The target was a DUF1488 domain-containing protein from Shewanella.

Target sequence: MNQSVIFGDSCQWDTDRSSVHFVAQQQGMTIDCYINLAALLALSGLEEAQPQQVIALFEQFRFDIEDRAQELIDQEAVDEQGCLVINSI

Starting minibinder: SLRAAYRRLLRRVYRRARELNPEHREEIERWLRRLENYPFDEEDVRMLERFVNSPQNDEEFVEQFYRFIDELREHRRRIRREREERERQ

Computed backbone of the complex, before any changes:
């Protein structure tokens, strides 16, 4: 049964989107995923973070973030550009 | 300490995973990398300990590892729901 989504290990801050970019693959197709700073702060319980701290926060909560991304991918909640954007807490 | 116990248990999982077929090993190691910086609690450590002490062969190890991951997801989702309900009061 083909239901798996696989997340890579890379992540990078994307200044233009004020988000952390990470990558998922489903059936060999790449899905660009983003979690914005506000969502990351809400998840971690912080009021603010420096850009340098954001990647560490992402990696700390990556298990939870990828779980949320999986849920959204299963719901086909990608945007018009085929990107997955996580805005919520 | 809880931190020391968590790290010891994770190292045992890493060592055991090295004995698996490469496909299983790579996938399990990917999950383990998510758990290295994970903000664990006491229940997380108990779940990990139960898993580590249970399987008796490679097939059980793989099956029970993914069951452990599912239990961890459910635990984390429950915590988030309870936090949200408390904040609405």
């Amino acid at each position: 049964m083909n239901q798996s989504v696989i997340f890579g290990d890379s992540c990078q801050w994307d200044t233009d989107r004020s988000s952390v970019h990470f990558v998922a693959q489903q059936q060999g197709m790449t899905i660009d995923c983003y979690i914005n700073l506000a969502a990351l702060l809400a998840l971690s319980g912080l009021e603010e973070a420096q850009p340098q701290q954001v990647i560490a926060l992402f990696e700390q909560f990556r298990f939870d973030i990828e779980d949320r991304a999986q849920e959204l991918i299963d719901q086909e909640a990608v945007d018009e550009q085929g990107c997955l954007v996580i805005n919520s807490i | 300490s809880l931190r020391a116990a968590y790290r010891r248990l994770l190292r045992r999982v890493y060592r055991r995973a090295r004995e698996l077929n490469p496909e299983h090993r790579e996938e399990i190691e990917r999950w383990l990398r998510r758990l290295e910086n994970y903000p664990f609690d006491e229940e997380d450590v108990r779940m990990l300990e139960r898993f580590v002490n249970s399987p008796q062969n490679d097939e059980e190890f793989v099956e029970q590892f993914y069951r452990f991951i599912d239990e961890l997801r459910e635990h984390r989702r429950r915590i988030r729901r309870e936090r949200e309900e408390r904040e609405r009061q």

All structures and binding changes described here were predicted by a computational model, and none was measured.

## Step 1: R77I

R77, on helix 4 of the binder, formed salt bridges with target D67 and E71 and was swapped for isoleucine. The swap was expected to reduce affinity sharply, and the starting design remained the parent. The variant could not be placed on the target with confidence, probably because a short hydrophobic side chain cannot pair with these carboxylates.

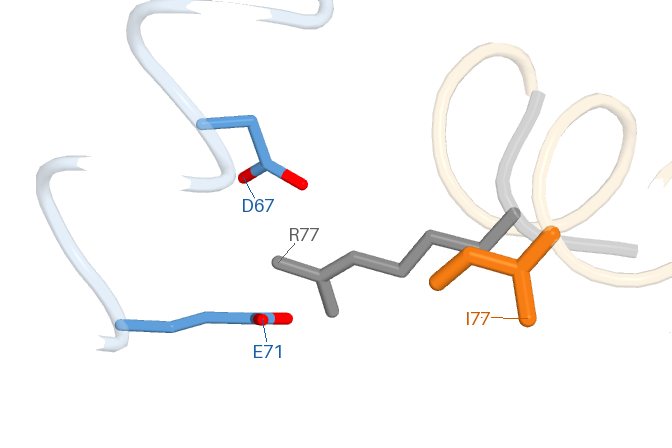
Binder swap R77I beside target D67 and E71, with the old side chain gray, the new one orange and target residues blue. The close-ups each come from a single predicted structure, whose polar contacts are dashed; the description keeps to bonds found in a majority of the models.

## Step 2: H24D, R34I, R83A

Binder H24 had no steady target contact, and R83 only grazed target L43. Binder R34, on helix 2, hydrogen-bonded to the target backbone at F7 and G8, paired with D9 and E66, and lay against F63 and the like-charged R62.

The variant came out ahead in the prediction and became the parent. Binder I34 still touched target R62 and F63, while D24 and A83 made no steady contact. Binder R30 took up contacts with target F7, G8 and D9. Lost were the binder's salt bridges from R33 to target D9 and from R76 to D64, and its P39 contact with Q60. Relief of repulsion near target R62 may have helped, although no swap was tested alone.

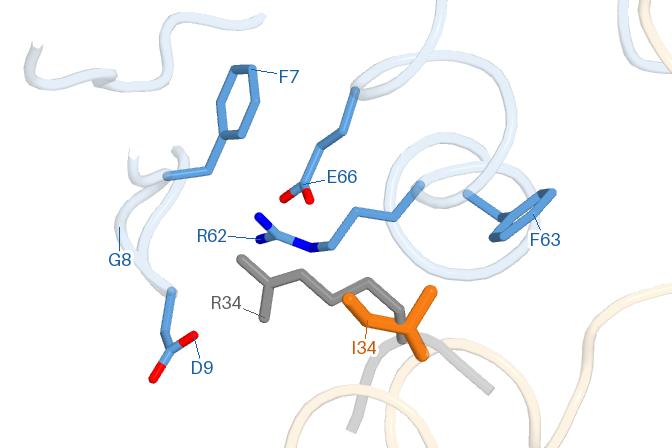
Binder swap R34I with target F7, G8, D9, R62, F63 and E66.

## Step 3: Y38M

Y38, in a binder loop, rested against target F63 and D64 and hydrogen-bonded to D64. Methionine here was expected to enhance affinity and was carried forward. M38 touched only target F63, while binder R76 gained contact with F63 and recovered its salt bridge to D64. The slimmer, flexible side chain may have left room for that arginine.

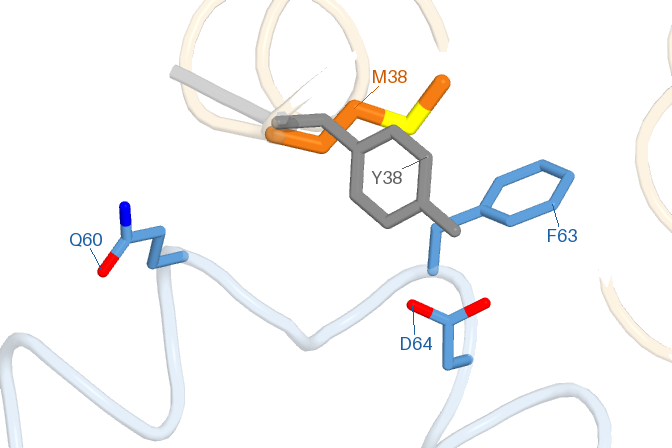
Binder swap Y38M with target Q60, F63 and D64.

## Step 4: S54A

Binder S54 lay in a loop with no steady target contact. The swap to alanine left predicted affinity about the same, and the parent was retained. A54 likewise stayed clear of the target, which probably explained the indifference.

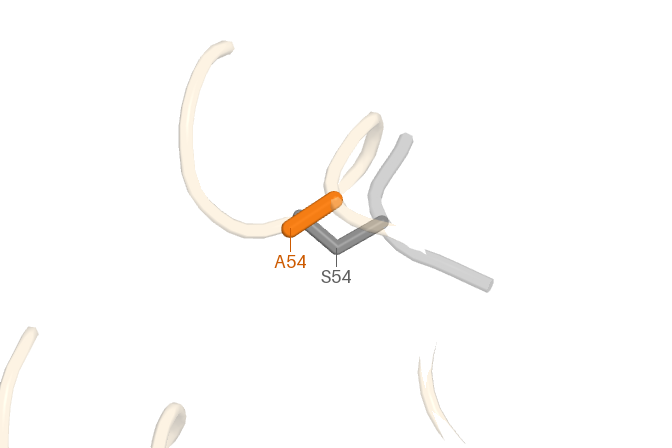
Binder swap S54A, with no target residue close enough to be drawn.

## Step 5: R80E

Binder R80, on helix 4, paired with target D64 and D67 and touched I89. With glutamate in its place, the design fell far behind the parent in the prediction and was discarded. No reliable complex emerged. Reversing the charge presumably turned attraction to the target's aspartates into repulsion.

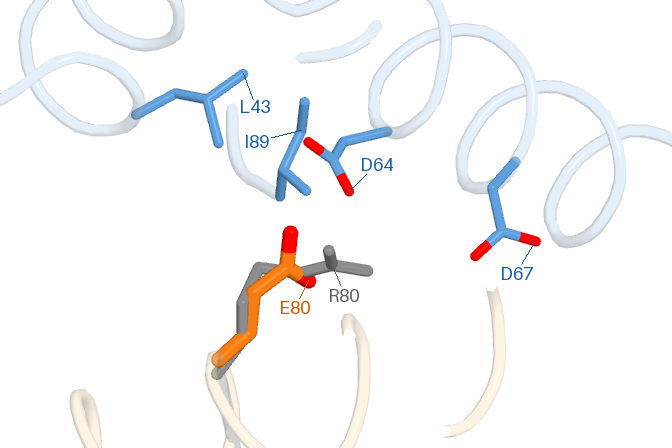
Binder swap R80E, laid onto the parent's pose, with target L43, D64, D67 and I89.

## Step 6: I69F, L72M, R73I

These helix 4 residues of the binder all contacted target F63, and R73 also lay against D67 and formed a salt bridge with it. Together, the swaps were expected to reduce affinity greatly and were not kept. The binder's position became uncertain. Loss of the charge at 73 or crowding around target F63 could have been responsible.

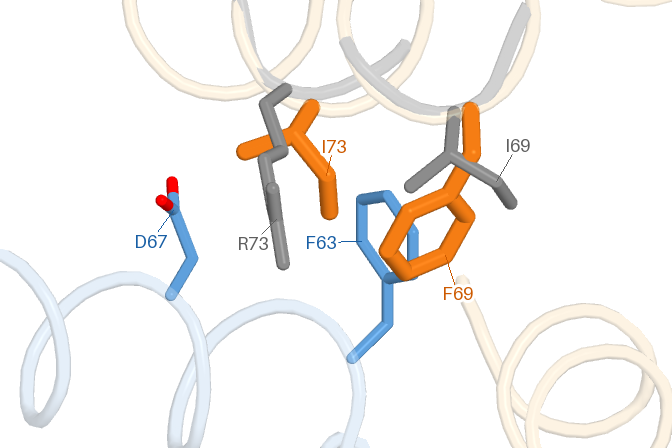
Binder swaps R73I and I69F, laid onto the parent's pose, with target F63 and D67.

## Step 7: R30T, W31F, R76M

Binder R30, on helix 2, now hydrogen-bonded to the target backbone at F7 and G8, leaned on F7, and paired with D9 and E66 despite the nearby R62. Binder W31 and R76 touched target F63, and R76 also paired with D64.

The prediction put this variant far behind, so the parent stood. No convincing binding mode was found. Charge pairing was removed from both contact helices and the ring at 31 shrank, but these effects could not be separated.

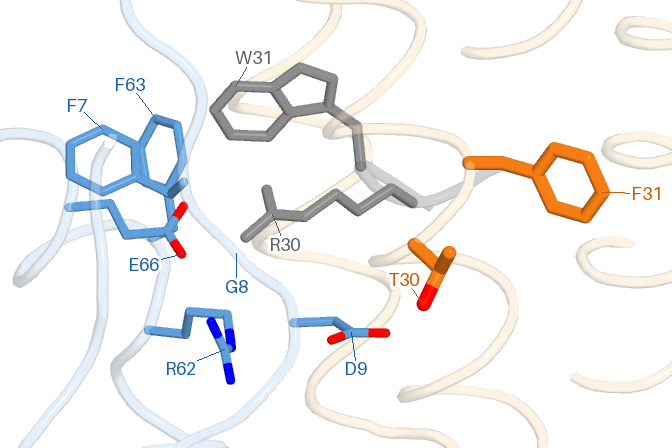
Binder swaps R30T and W31F with target F7, G8, D9, R62, F63 and E66.

## Step 8: R30W, N37Y, I69Q

In the parent, R30 held the target's F7–D9 loop and E66, N37 brushed target E59 and Q60, and I69 met target F63. A large drop in affinity was expected for the combined swaps, which were dropped. The model could not settle on a pose. Tryptophan cannot reproduce arginine's salt bridges, though the other swaps may also have contributed.

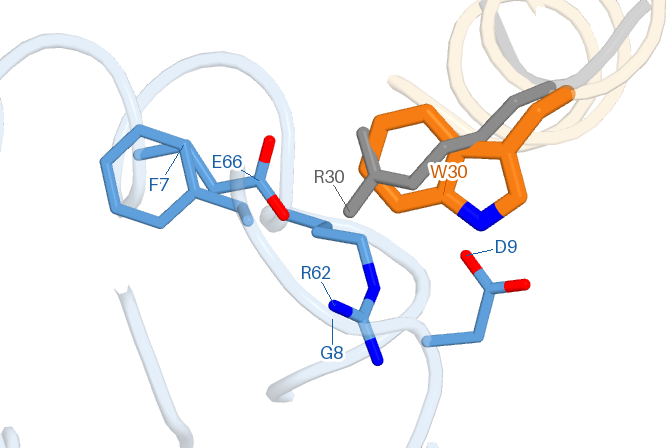
Binder swap R30W, laid onto the parent's pose, with target F7, G8, D9, R62 and E66.

## Step 9: W31Y, I34T, R77A

Binder W31 touched target F63, and I34 touched R62 and F63. Binder R77 paired with target D67 and E71 and lay along E71. This set came out far behind in the prediction and was rejected, with no dependable placement on the target. Losing the charge at 77 may have sufficed, as step 1 suggested, and more polar residues beside target F63 could have added to the cost.

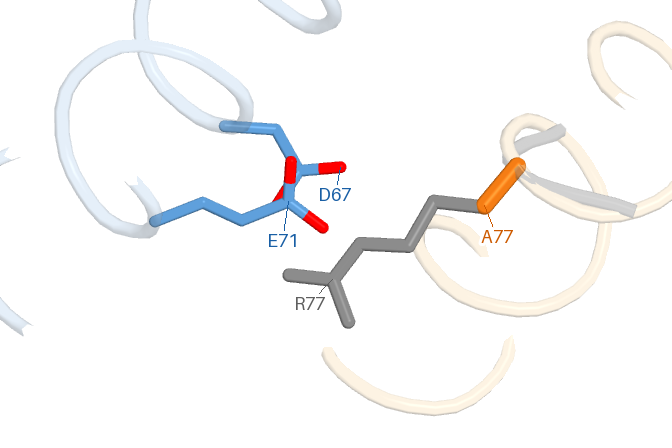
Binder swap R77A, laid onto the parent's pose, with target D67 and E71.

## Step 10: R30S

Binder R30, which engaged target F7, G8, D9 and E66, was swapped alone for serine. This was expected to reduce affinity, and the parent was kept. A complex was still predicted, but S30 only skimmed target D9. Serine evidently lacked the reach and charge to maintain the network. The milder loss suggested that the failures in steps 7 and 8 involved more than the absence of this arginine.

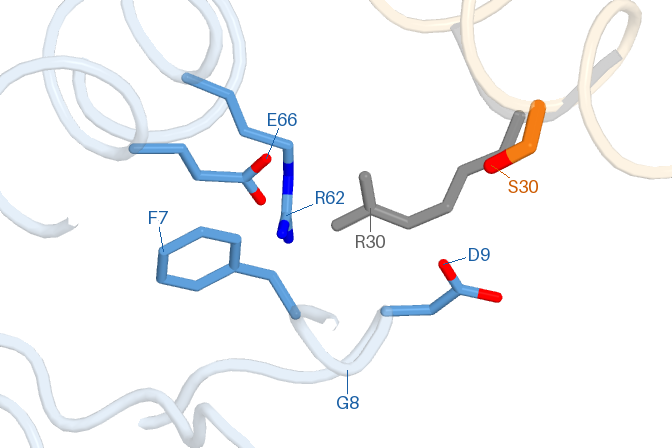
Binder swap R30S with target F7, G8, D9, R62 and E66.

## Step 11: L35Y, N37H, R76N

On the binder, L35 sat against target F63, N37 lightly touched E59 and Q60, and R76 contacted F63 while pairing with D64. The variant trailed the parent by a wide margin in the prediction and was set aside. Its docking was unresolved. Extra bulk beside target F63 and loss of the D64 salt bridge were both plausible causes.

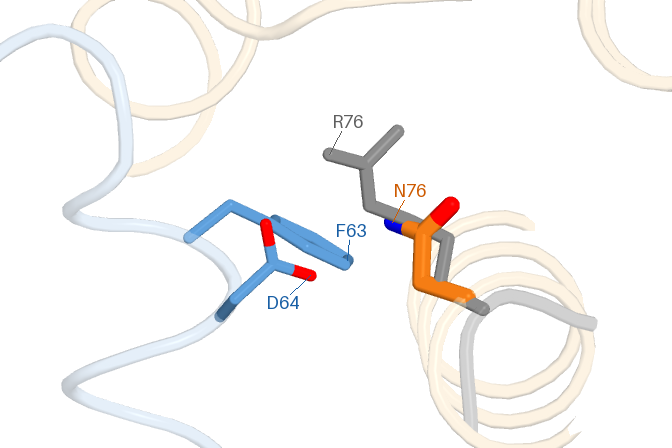
Binder swap R76N, laid onto the parent's pose, with target F63 and D64.

## Step 12: P39W, I69R, R77K

Binder P39, in the loop after helix 2, touched target F61. Binder I69 touched target F63, and R77 paired with D67 and E71. These swaps were expected to enhance affinity, and the variant became the parent.

Binder W39 lay against target F61 and formed a backbone-to-backbone hydrogen bond with Q60. Binder R69 still contacted target F63, and K77 kept the salt bridges to D67 and E71. Elsewhere, binder N37 settled against target E59, and R80 lost its pairing with D67. Replacing proline supplies a backbone NH, which may have enabled the new bond, but the gain could not be assigned to one swap.

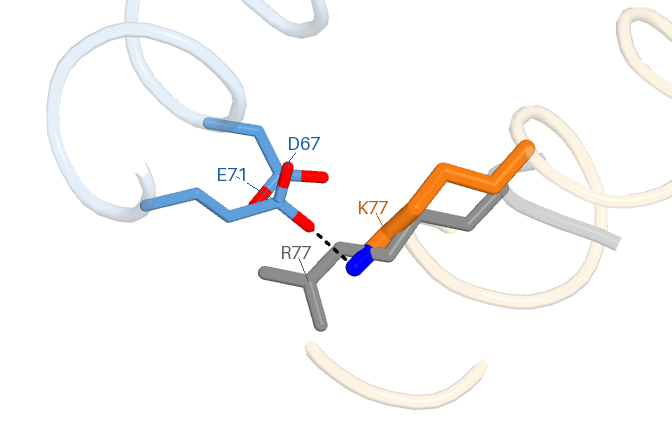
Binder swap R77K with target D67 and E71.

## Step 13: N37D, R69N, R73Q

Binder N37 rested on target E59, R69 and R73 on F63, and R73 also paired with D67. In the prediction the variant came out far behind, leaving the parent unchanged. No trustworthy complex was obtained. Adding an acid near target E59 while removing positive charge probably suited this acidic surface poorly.

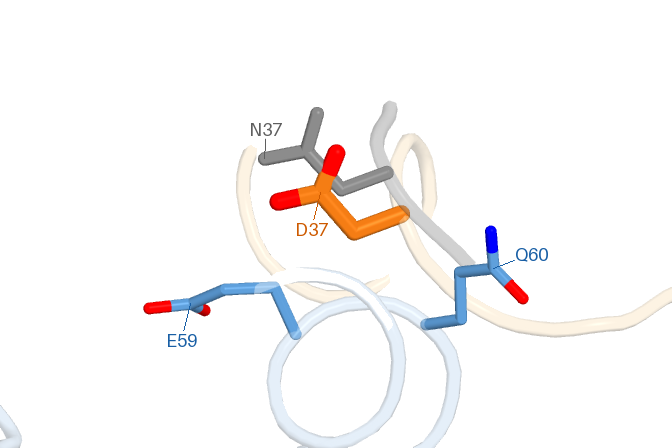
Binder swap N37D, laid onto the parent's pose, with target E59 and Q60.

## Step 14: L72A, R76K, K77N

Binder L72 and R76 flanked target F63, with R76 also touching and pairing with D64, while K77 paired with D67 and E71. The swaps were expected to reduce affinity severely and were not adopted. The pose became unreliable. Because position 77 lost its charge and position 72 its bulk, lysine at 76 could not be judged separately.

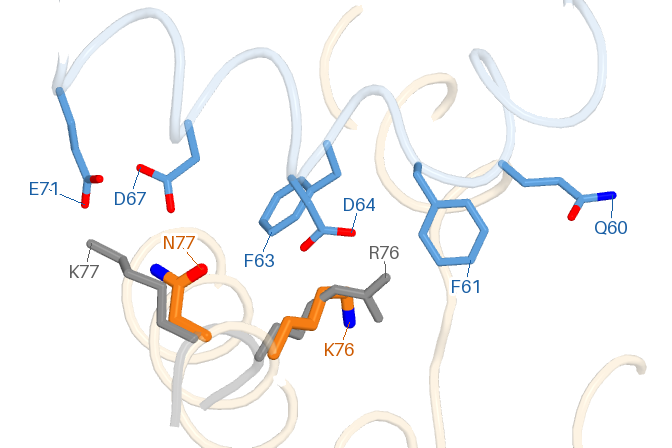
Binder swaps R76K and K77N, laid onto the parent's pose, with target Q60, F61, F63, D64, D67 and E71.

## Step 15: R30L, L72R, K77D

Binder R30 gripped the target's F7–D9 loop and E66, L72 contacted target F63, and K77 paired with target D67 and E71. The combination finished far behind in the prediction and was discarded, with the binder's orientation left in doubt. Aspartate at 77 likely repelled the target's acids, and the other swaps removed salt bridges at 30 and put a charge beside target F63.

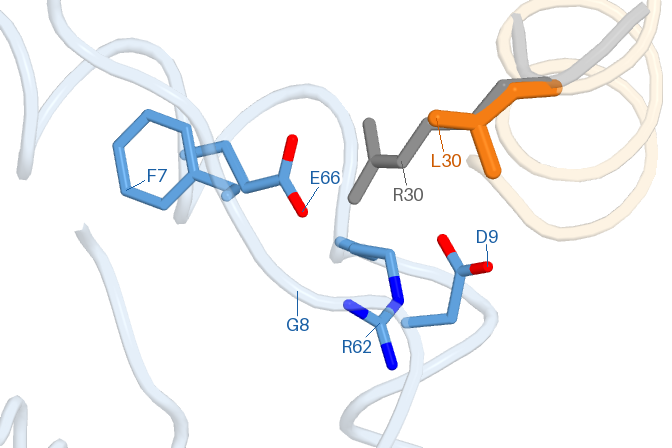
Binder swap R30L, laid onto the parent's pose, with target F7, G8, D9, R62 and E66.

## Step 16: R73M

Binder R73 lay across target F63 and D67 and formed a salt bridge with D67. Methionine was expected to reduce affinity substantially, so the parent stayed. The model gave no credible arrangement of the complex. Methionine is long and flexible but neutral, which implicated the lost charge and offered a possible explanation for steps 6 and 13.

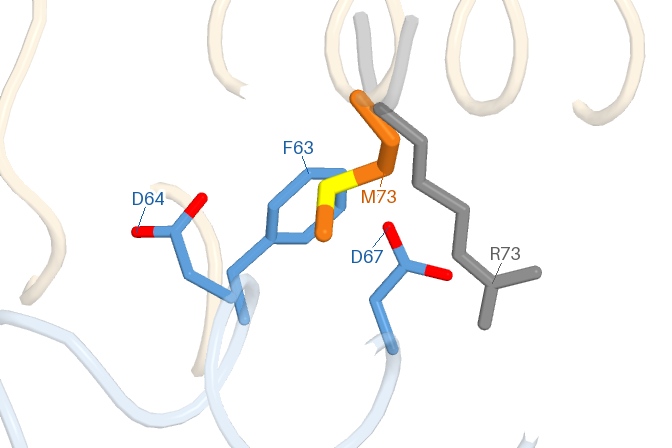
Binder swap R73M, laid onto the parent's pose, with target F63, D64 and D67.

## Final design

The best design was the parent from step 12, carrying H24D, R34I, Y38M, P39W, I69R, R77K and R83A. It came out far ahead of the starting design in the prediction, with a confidently modelled interface.

Final minibinder: SLRAAYRRLLRRVYRRARELNPEDREEIERWLRILENMWFDEEDVRMLERFVNSPQNDEEFVEQFYRFRDELREHRKRIRREAEERERQ

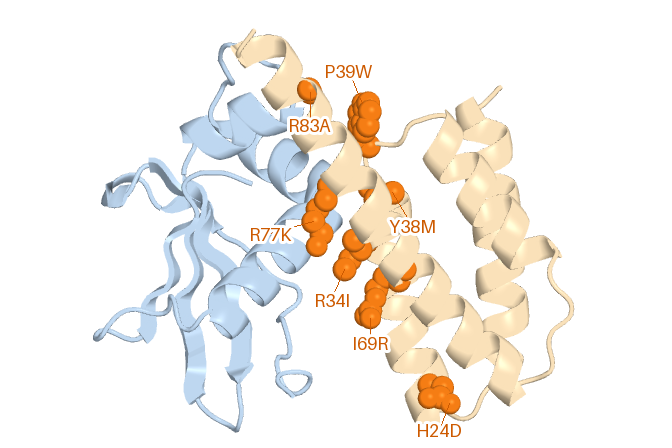
The final complex, with the target pale blue, the binder pale orange and side chains that differ from the start shown as orange spheres.

## What the predictions favored

The predictions favored a binder that surrounded target F63 with the hydrophobic W31, I34, L35, M38 and L72, together with the long side chains of R69, R73 and R76. Methionine was preferred to tyrosine at binder position 38. Next to it, binder W39 met target F61 and the Q60 backbone, though its benefit was never isolated.

The target's acidic D64, D67 and E71 called for positive charge along binder helix 4. Single swaps supported arginine at 73 and 80 and a basic residue at 77, where lysine also served. Arginine at 76 paired with target D64 but was changed only in combinations. On binder helix 2, arginine was favored at 30 to reach the target's F7–G8 backbone, D9 and E66, with R33 also pairing with D9.

The changes to avoid were neutral or acidic residues at binder positions 73 and 77, an acid at 80, and loss of the long, basic side chain at 30.